A nanobody against ribosomal protein uS4

The starting design is a 123-residue nanobody: QLQLVESGGGLVQAGGSLRLSCTASGFAAAMGWFRQGPGKEREFVASIIVPQGITYYADSVKGRFTISRDNAKNTLYLQMNSLKSEDTAVYYCAAGKRIRDFSLTEESDFDYWGKGTRVTVSS

Its target is small ribosomal subunit protein uS4 from Methanospirillum hungatei JF-1: MGYPGKNHKQYQTPKRPFELSRIEEETRLVIEYGLRNKREVWIAKGALRKYRKAAREIIALQSTGSEQARVERKKDELIGSLQRSGMLSENADIDDVLALKVEQQLDRRLQTQVYRRGFARSPKQARQFITHGHIAIGGRRVTIPGYTVSAKEQEEISYAGSSPLVSDIHSERQRIAKVGR

Here is the predicted structure of the unmutated complex.
Amino acid sequence: MGYPGKNHKQYQTPKRPFELSRIEEETRLVIEYGLRNKREVWIAKGALRKYRKAAREIIALQSTGSEQARVERKKDELIGSLQRSGMLSENADIDDVLALKVEQQLDRRLQTQVYRRGFARSPKQARQFITHGHIAIGGRRVTIPGYTVSAKEQEEISYAGSSPLVSDIHSERQRIAKVGR
Amino acid sequence: QLQLVESGGGLVQAGGSLRLSCTASGFAAAMGWFRQGPGKEREFVASIIVPQGITYYADSVKGRFTISRDNAKNTLYLQMNSLKSEDTAVYYCAAGKRIRDFSLTEESDFDYWGKGTRVTVSS
Repeated sequence: MGYPGKNHKQYQTPKRPFELSRIEEETRLVIEYGLRNKREVWIAKGALRKYRKAAREIIALQSTGSEQARVERKKDELIGSLQRSGMLSENADIDDVLALKVEQQLDRRLQTQVYRRGFARSPKQARQFITHGHIAIGGRRVTIPGYTVSAKEQEEISYAGSSPLVSDIHSERQRIAKVGR
Repeated sequence: QLQLVESGGGLVQAGGSLRLSCTASGFAAAMGWFRQGPGKEREFVASIIVPQGITYYADSVKGRFTISRDNAKNTLYLQMNSLKSEDTAVYYCAAGKRIRDFSLTEESDFDYWGKGTRVTVSS
């Protein structure tokens, strides 16, 4: 029978693998989303932490059973805000806020929307188009790659100043669209 | 909910021409045409990356068909020239709200589909 009182350190191996995995993940996100640096990832993670904190507070208040009308109003405000920003679907509940991933926040960046909606061939090109003033939302030029695009605004993205017309009805329009080939 | 409405199908003689139209109810990043002939699997015909105007064609239609788009009307066109009996099919308009990759030749590249319009090429 061993004697009580002897402590064995469990050494720090799990912490180091977690830190390396996080660094590798952040590097992948920078490359995949065409970000300038890891600070842009940290900004997105910060927003996500705020949403998750608000959701945990609501869940805790629900468990107390008091002031349920006020708690439901707070829940509806949080979920509604995230739905309007394009982070959550119309059928979302509070648990979906806890399940949000940083990629969903990065998807709301104008840079990401410009690339994924076909205005640019890469996230890096999307960033260049935005900073050079080639992109508009609702007809107004936006030059900030990290601008958070709402669900409504994503349908209003366009090229600024003009749109190329690609039409098979008018040979003049079709010739213009194909000249750059 | 993006809705697609095709029109312009019909009966045409071999060697003739026909133009199909597809009107979208909102923004589409990618649009395309697929067709299903009698007893065959649905196959790719042509597609376009809408904002950039980049086009793709199946080998069987290259040089005869032209895909184009009127951005003001949200309308996709397929101009079909030098039609052959092998072009007889139901033609489907397809669309996607985002680009997943830039190949655009597979059904999985498109999330929204029209009901189709029938094209019959007689000899």

The nanobody sits across target residues 115 to 121, where a helix runs into a loop. Binder I49, P51 and Q52 gather around target G118, binder F27 and A29 lie against target R117, and binder I99 forms a backbone-to-backbone hydrogen bond with target R116. Numbering is sequential along each chain and follows no antibody scheme. All structures and binding effects here are computed rather than measured.

1. Here I49Y+Q52I is examined. Both original residues touch target G118, and binder Q52 also hydrogen-bonds to its backbone and meets target F119 and A120. Predicted binding is greatly diminished, and the starting design remains the current lead. No reliable pose emerges. Tyrosine may be too bulky at position 49, but the two effects cannot be separated.

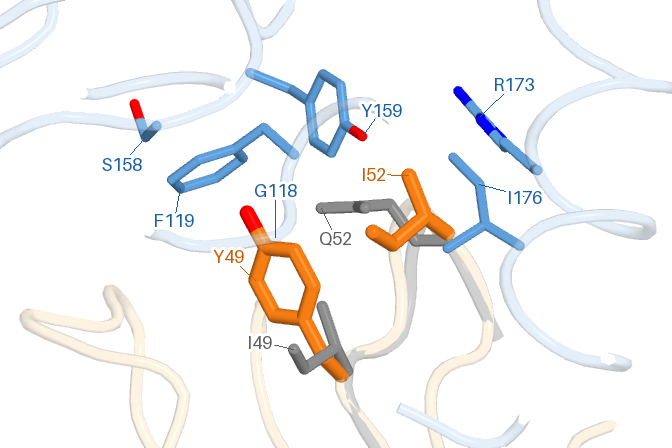
Q52I+I49Y near target G118, F119 and Y159, with the old binder overlaid on the new pose, old side chains gray, new ones orange and target residues blue. Throughout, dashed lines are the polar contacts of just the one model drawn; the text follows the consensus of the predictions, so the two can differ.

2. P51S+Q52Y+F102Y replaces Q52 together with the proline against target G118, F119 and Y159 and the phenylalanine against target Y115 and R121. On the matter of these changes, predicted binding suffers badly, and they are dropped. The binder cannot be placed with confidence, so no contact explains the loss.

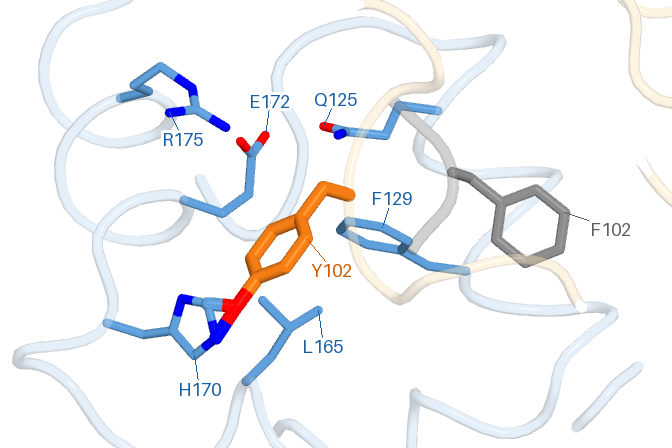
F102Y near target Q125, F129 and L165, with the old binder overlaid on the new pose.

3. In R98W+R100Y, the first arginine lies against target R116, while the second has no steady partner. In our computational screen, the pair is predicted to strengthen binding greatly, and it becomes the current lead. The pose shifts, W98 spreads over target D107, T112, Q113 and R116, and the backbones of binder I99 and Y100 gain hydrogen bonds to target R116. Relief of charge repulsion and the broad indole surface probably both contribute.

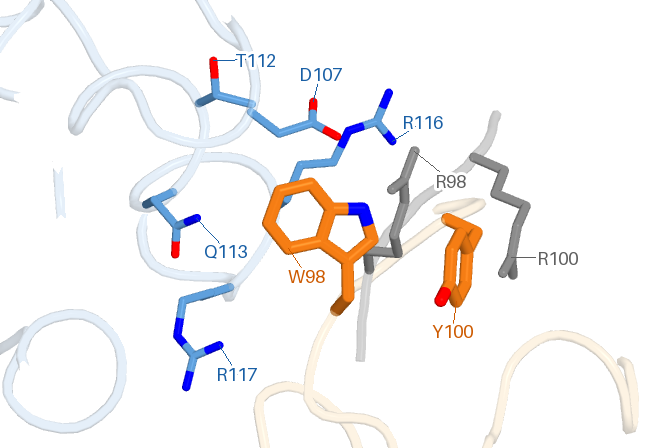
R98W+R100Y beside target D107, T112, Q113 and R116.

4. Q52P+K97R+W98F alters that tryptophan, the glutamine bonded to target G118, and a lysine that forms a salt bridge with target E155. The set is flagged as probably far looser than the current lead in the model, and is discarded. No dependable pose results. Proline may distort its loop, and phenylalanine offers less surface than tryptophan.

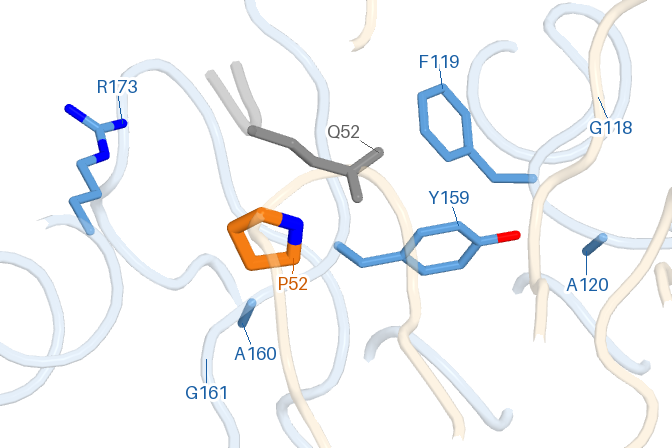
Q52P near target G118, F119, A120 and Y159.

5. Here I54L+F102Y is examined, at positions touching target R121 and Y115 respectively. Modelled binding is diminished, and the current lead stands. L54 adds target A177, and Y102 hydrogen-bonds to the backbone of target Y115 and A120, but binder W98 loses target T112. The new bonds may not repay the cost of taking a hydroxyl out of water.

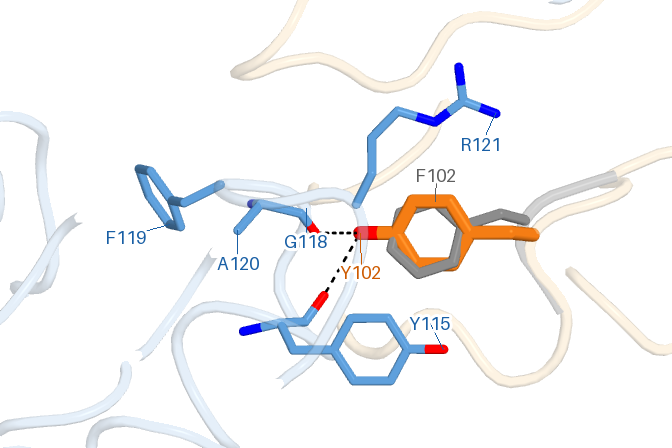
F102Y beside target Y115, A120 and R121.

6. F27H+Q52M+W98Q replaces the ring on target R117 and F119, the glutamine at target G118, and the indole spanning target D107 to R116. On this combination, predicted binding suffers, and nothing is kept. In a shifted pose, H27 hydrogen-bonds to target R117 but leaves F119, M52 lacks the bond to target G118, and Q98 reaches only target R116. Reduced aromatic packing is a plausible cause.

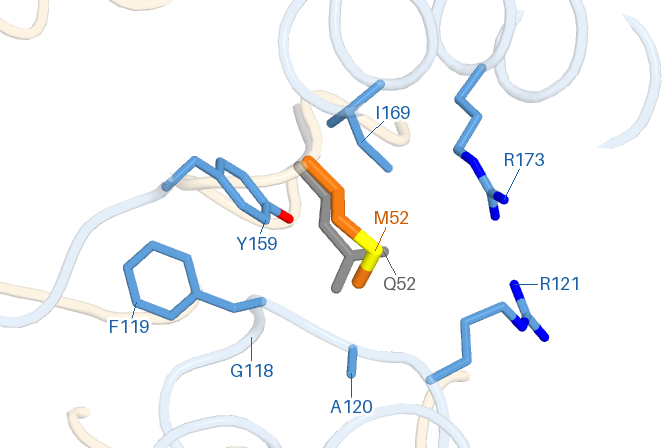
Q52M among target G118, F119, R121 and I169.

7. Q52L+I99V+F102D changes the partners of target G118, R116 and Y115 respectively. The screen predicts much weaker binding, so the current lead is retained. The binder moves, and D102 leaves target Y115 for a salt bridge with target R181. L52 makes no hydrogen bond to target G118, and binder W98 loses target D107 and T112. The new ion pair apparently cannot offset these losses.

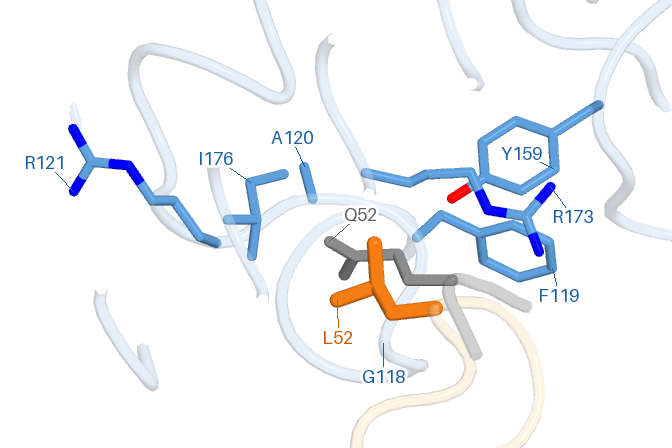
Q52L among target G118, F119, R173 and I176.

8. P51G+Q52I+S103D replaces two neighbors lying on target G118 and F119, plus a serine with no lasting contact. It is flagged as probably tighter in the model and becomes the current lead. G51 only grazes the target, while I52 rests on target F119 and bonds backbone to backbone with target G118. D103 finds no steady partner. Since Q52I also appears in the round 1 loss, context seems to matter: glycine may free the loop to make this bond.

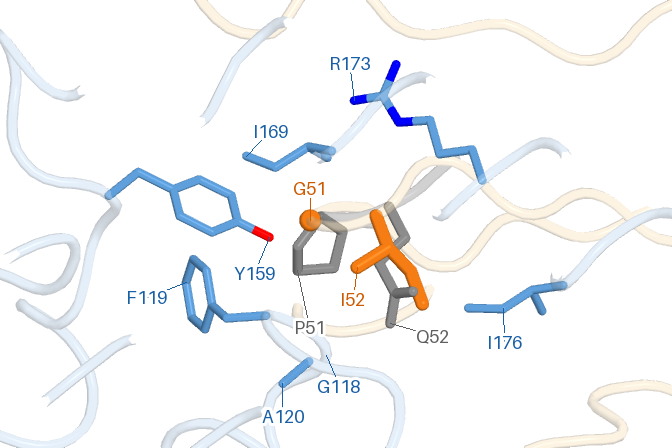
Q52I+P51G beside target G118, F119, Y159 and R173.

9. Here G96T+D101T is examined, at two positions without steady target contact. Predicted binding is slightly enhanced, and both changes join the current lead. The pose shifts, yet neither threonine engages the target, so their contacts do not explain the gain. An effect on loop shape is possible.

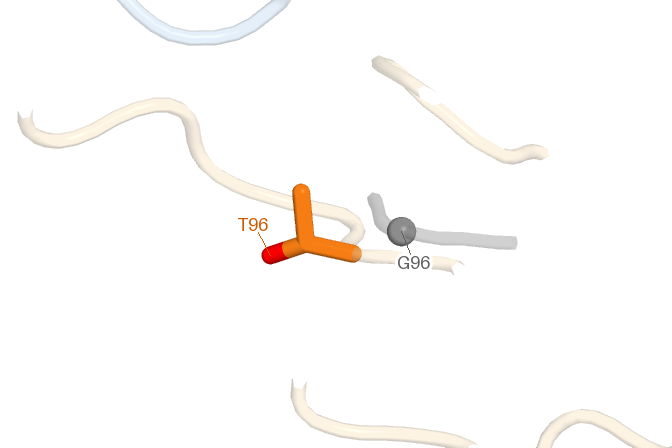
G96T, with no target residue near enough to draw.

10. G51P+I52R acts where the backbone of G51 now bonds to target R173 and that of I52 to target G118. As to this pair, predicted binding suffers slightly, and it is set aside. Both hydrogen bonds disappear as the pose shifts. R52 gains a salt bridge with target E172 but approaches the like-charged target R121, which may offset the benefit.

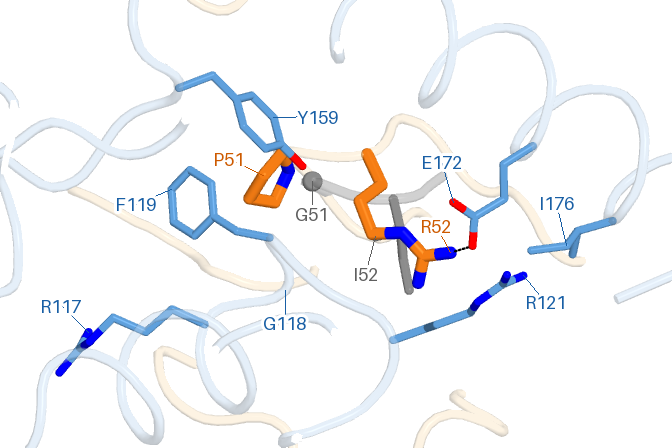
I52R+G51P among target G118, F119, R121 and E172.

11. F27E+I99D replaces the ring against target R117, F119 and E155 and the isoleucine whose backbone holds target R116. Our screen predicts far weaker binding, and neither change is carried forward. No trustworthy pose is found. Acids might seem suited to this arginine-rich patch, but lost packing and the cost of burying charge may outweigh the attraction.

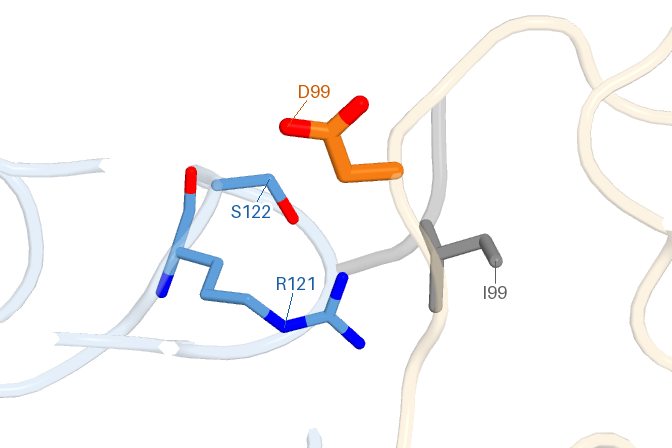
I99D near target R121 and S122, with the old binder overlaid on the new pose.

12. G51P+I99V alters residues whose backbones bond to target R173 and R116 respectively. The prediction flags it as probably looser than the current lead, which stays. In the shifted pose, P51 lies on target G118, F119 and Y159, V99 keeps only part of the hydrogen bonding to target R116, and binder K97 loses its bond to target R117. As in round 10, proline may restrict a useful loop conformation.

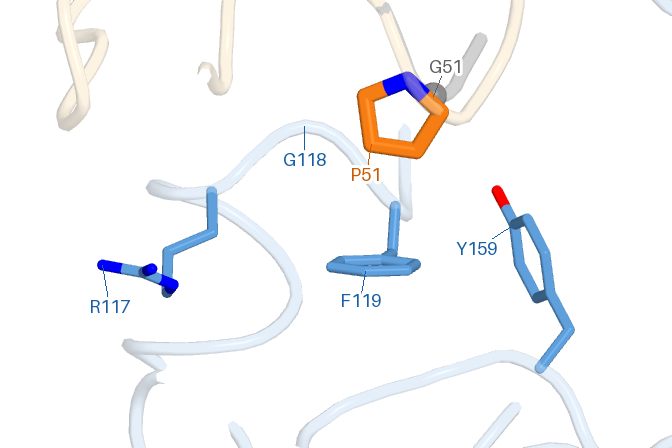
G51P beside target G118, F119 and Y159.

13. Here I48Q+W98S is examined. I48 has no stable contact, whereas W98 covers target D107, T112, Q113, R116 and R117. Expected binding is sharply diminished, and the pair is dropped. S98 merely brushes target R116, the pose moves, and binder F27 loses target F119 and E155. Removal of the indole is the likeliest cause, although I48Q could disturb the nanobody internally.

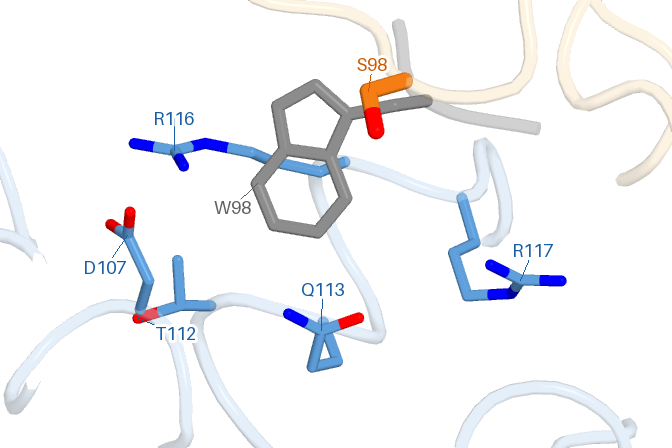
W98S beside target D107, T112, Q113, R116 and R117.

14. I54Y+F102I changes the isoleucine on target R121 and I176 and the ring on target Y115. On the matter of this exchange, computed binding suffers greatly, and the current lead holds. Y54 lies instead against target A177 and G180, I102 scarcely reaches target V179, and binder Y100 loses its bond to target R116. Contacts near the target's C-terminus seem a poor substitute.

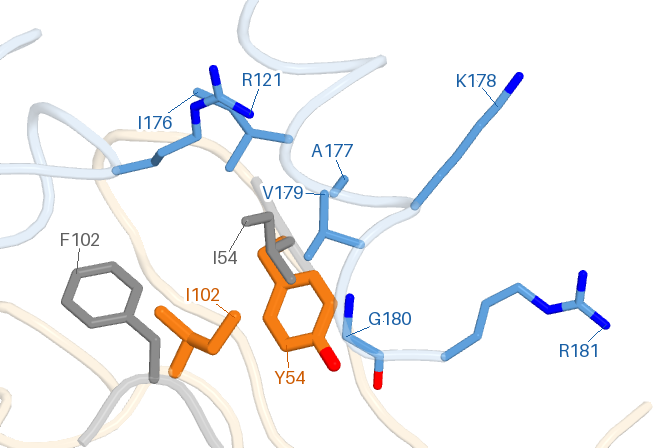
I54Y+F102I near target R121, A177, V179 and G180.

15. F27L+I54D+T55V replaces the ring on target R117, F119 and E155, the isoleucine on target R121 and I176, and a threonine grazing target V179. In our screen, the set is predicted to weaken binding and is not adopted. The pose shifts, D54 forms a salt bridge with target R121, and V55 meets target G180, but L27 only skims target E155. Again, an ion pair appears not to make up for lost packing.

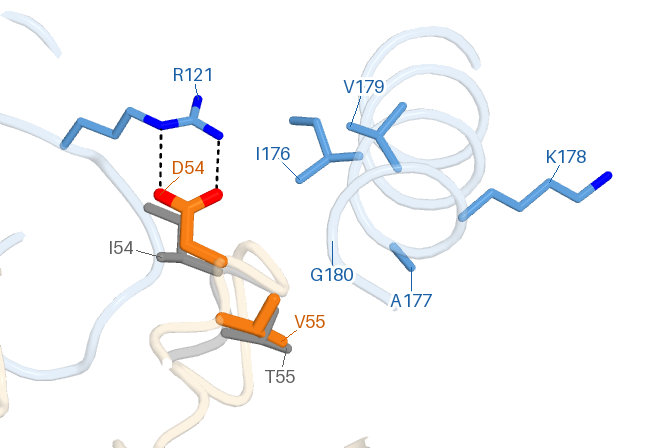
I54D+T55V near target R121, I176, V179 and G180.

The best design overall carries P51G+Q52I+G96T+R98W+R100Y+D101T+S103D, from rounds 3, 8 and 9, and is predicted to bind far better than the start. Its sequence is: QLQLVESGGGLVQAGGSLRLSCTASGFAAAMGWFRQGPGKEREFVASIIVGIGITYYADSVKGRFTISRDNAKNTLYLQMNSLKSEDTAVYYCAATKWIYTFDLTEESDFDYWGKGTRVTVSS

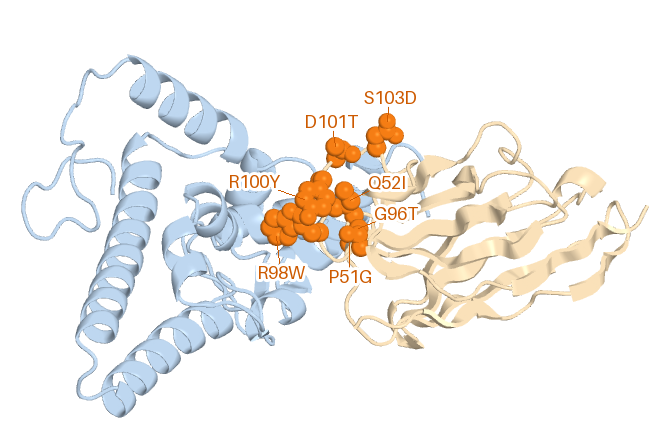
The final complex, with the target pale blue, the binder pale orange and side chains that differ from the start as orange spheres.

Against this target, the predictions favor backbone hydrogen bonds surrounded by aromatic and aliphatic packing. The backbones of binder I99 and Y100 hold target R116, that of K97 holds target R117, and that of I52 holds target G118, apparently helped by a flexible glycine at binder position 51. Around these bonds, the favored binder side chains are a broad tryptophan at 98 over target D107, T112 and Q113, phenylalanine at 27 on target R117 and F119, phenylalanine at 102 on target Y115, and isoleucine at 52, 54 and 99. Binder K97 also supplies a salt bridge to target E155.

The predictions disfavor positive charge beside target R116, smaller side chains at binder position 98, proline at 51, and trading packed hydrophobic residues for acids, even where a salt bridge results. Because every round combines changes, each preference at a single position remains an inference.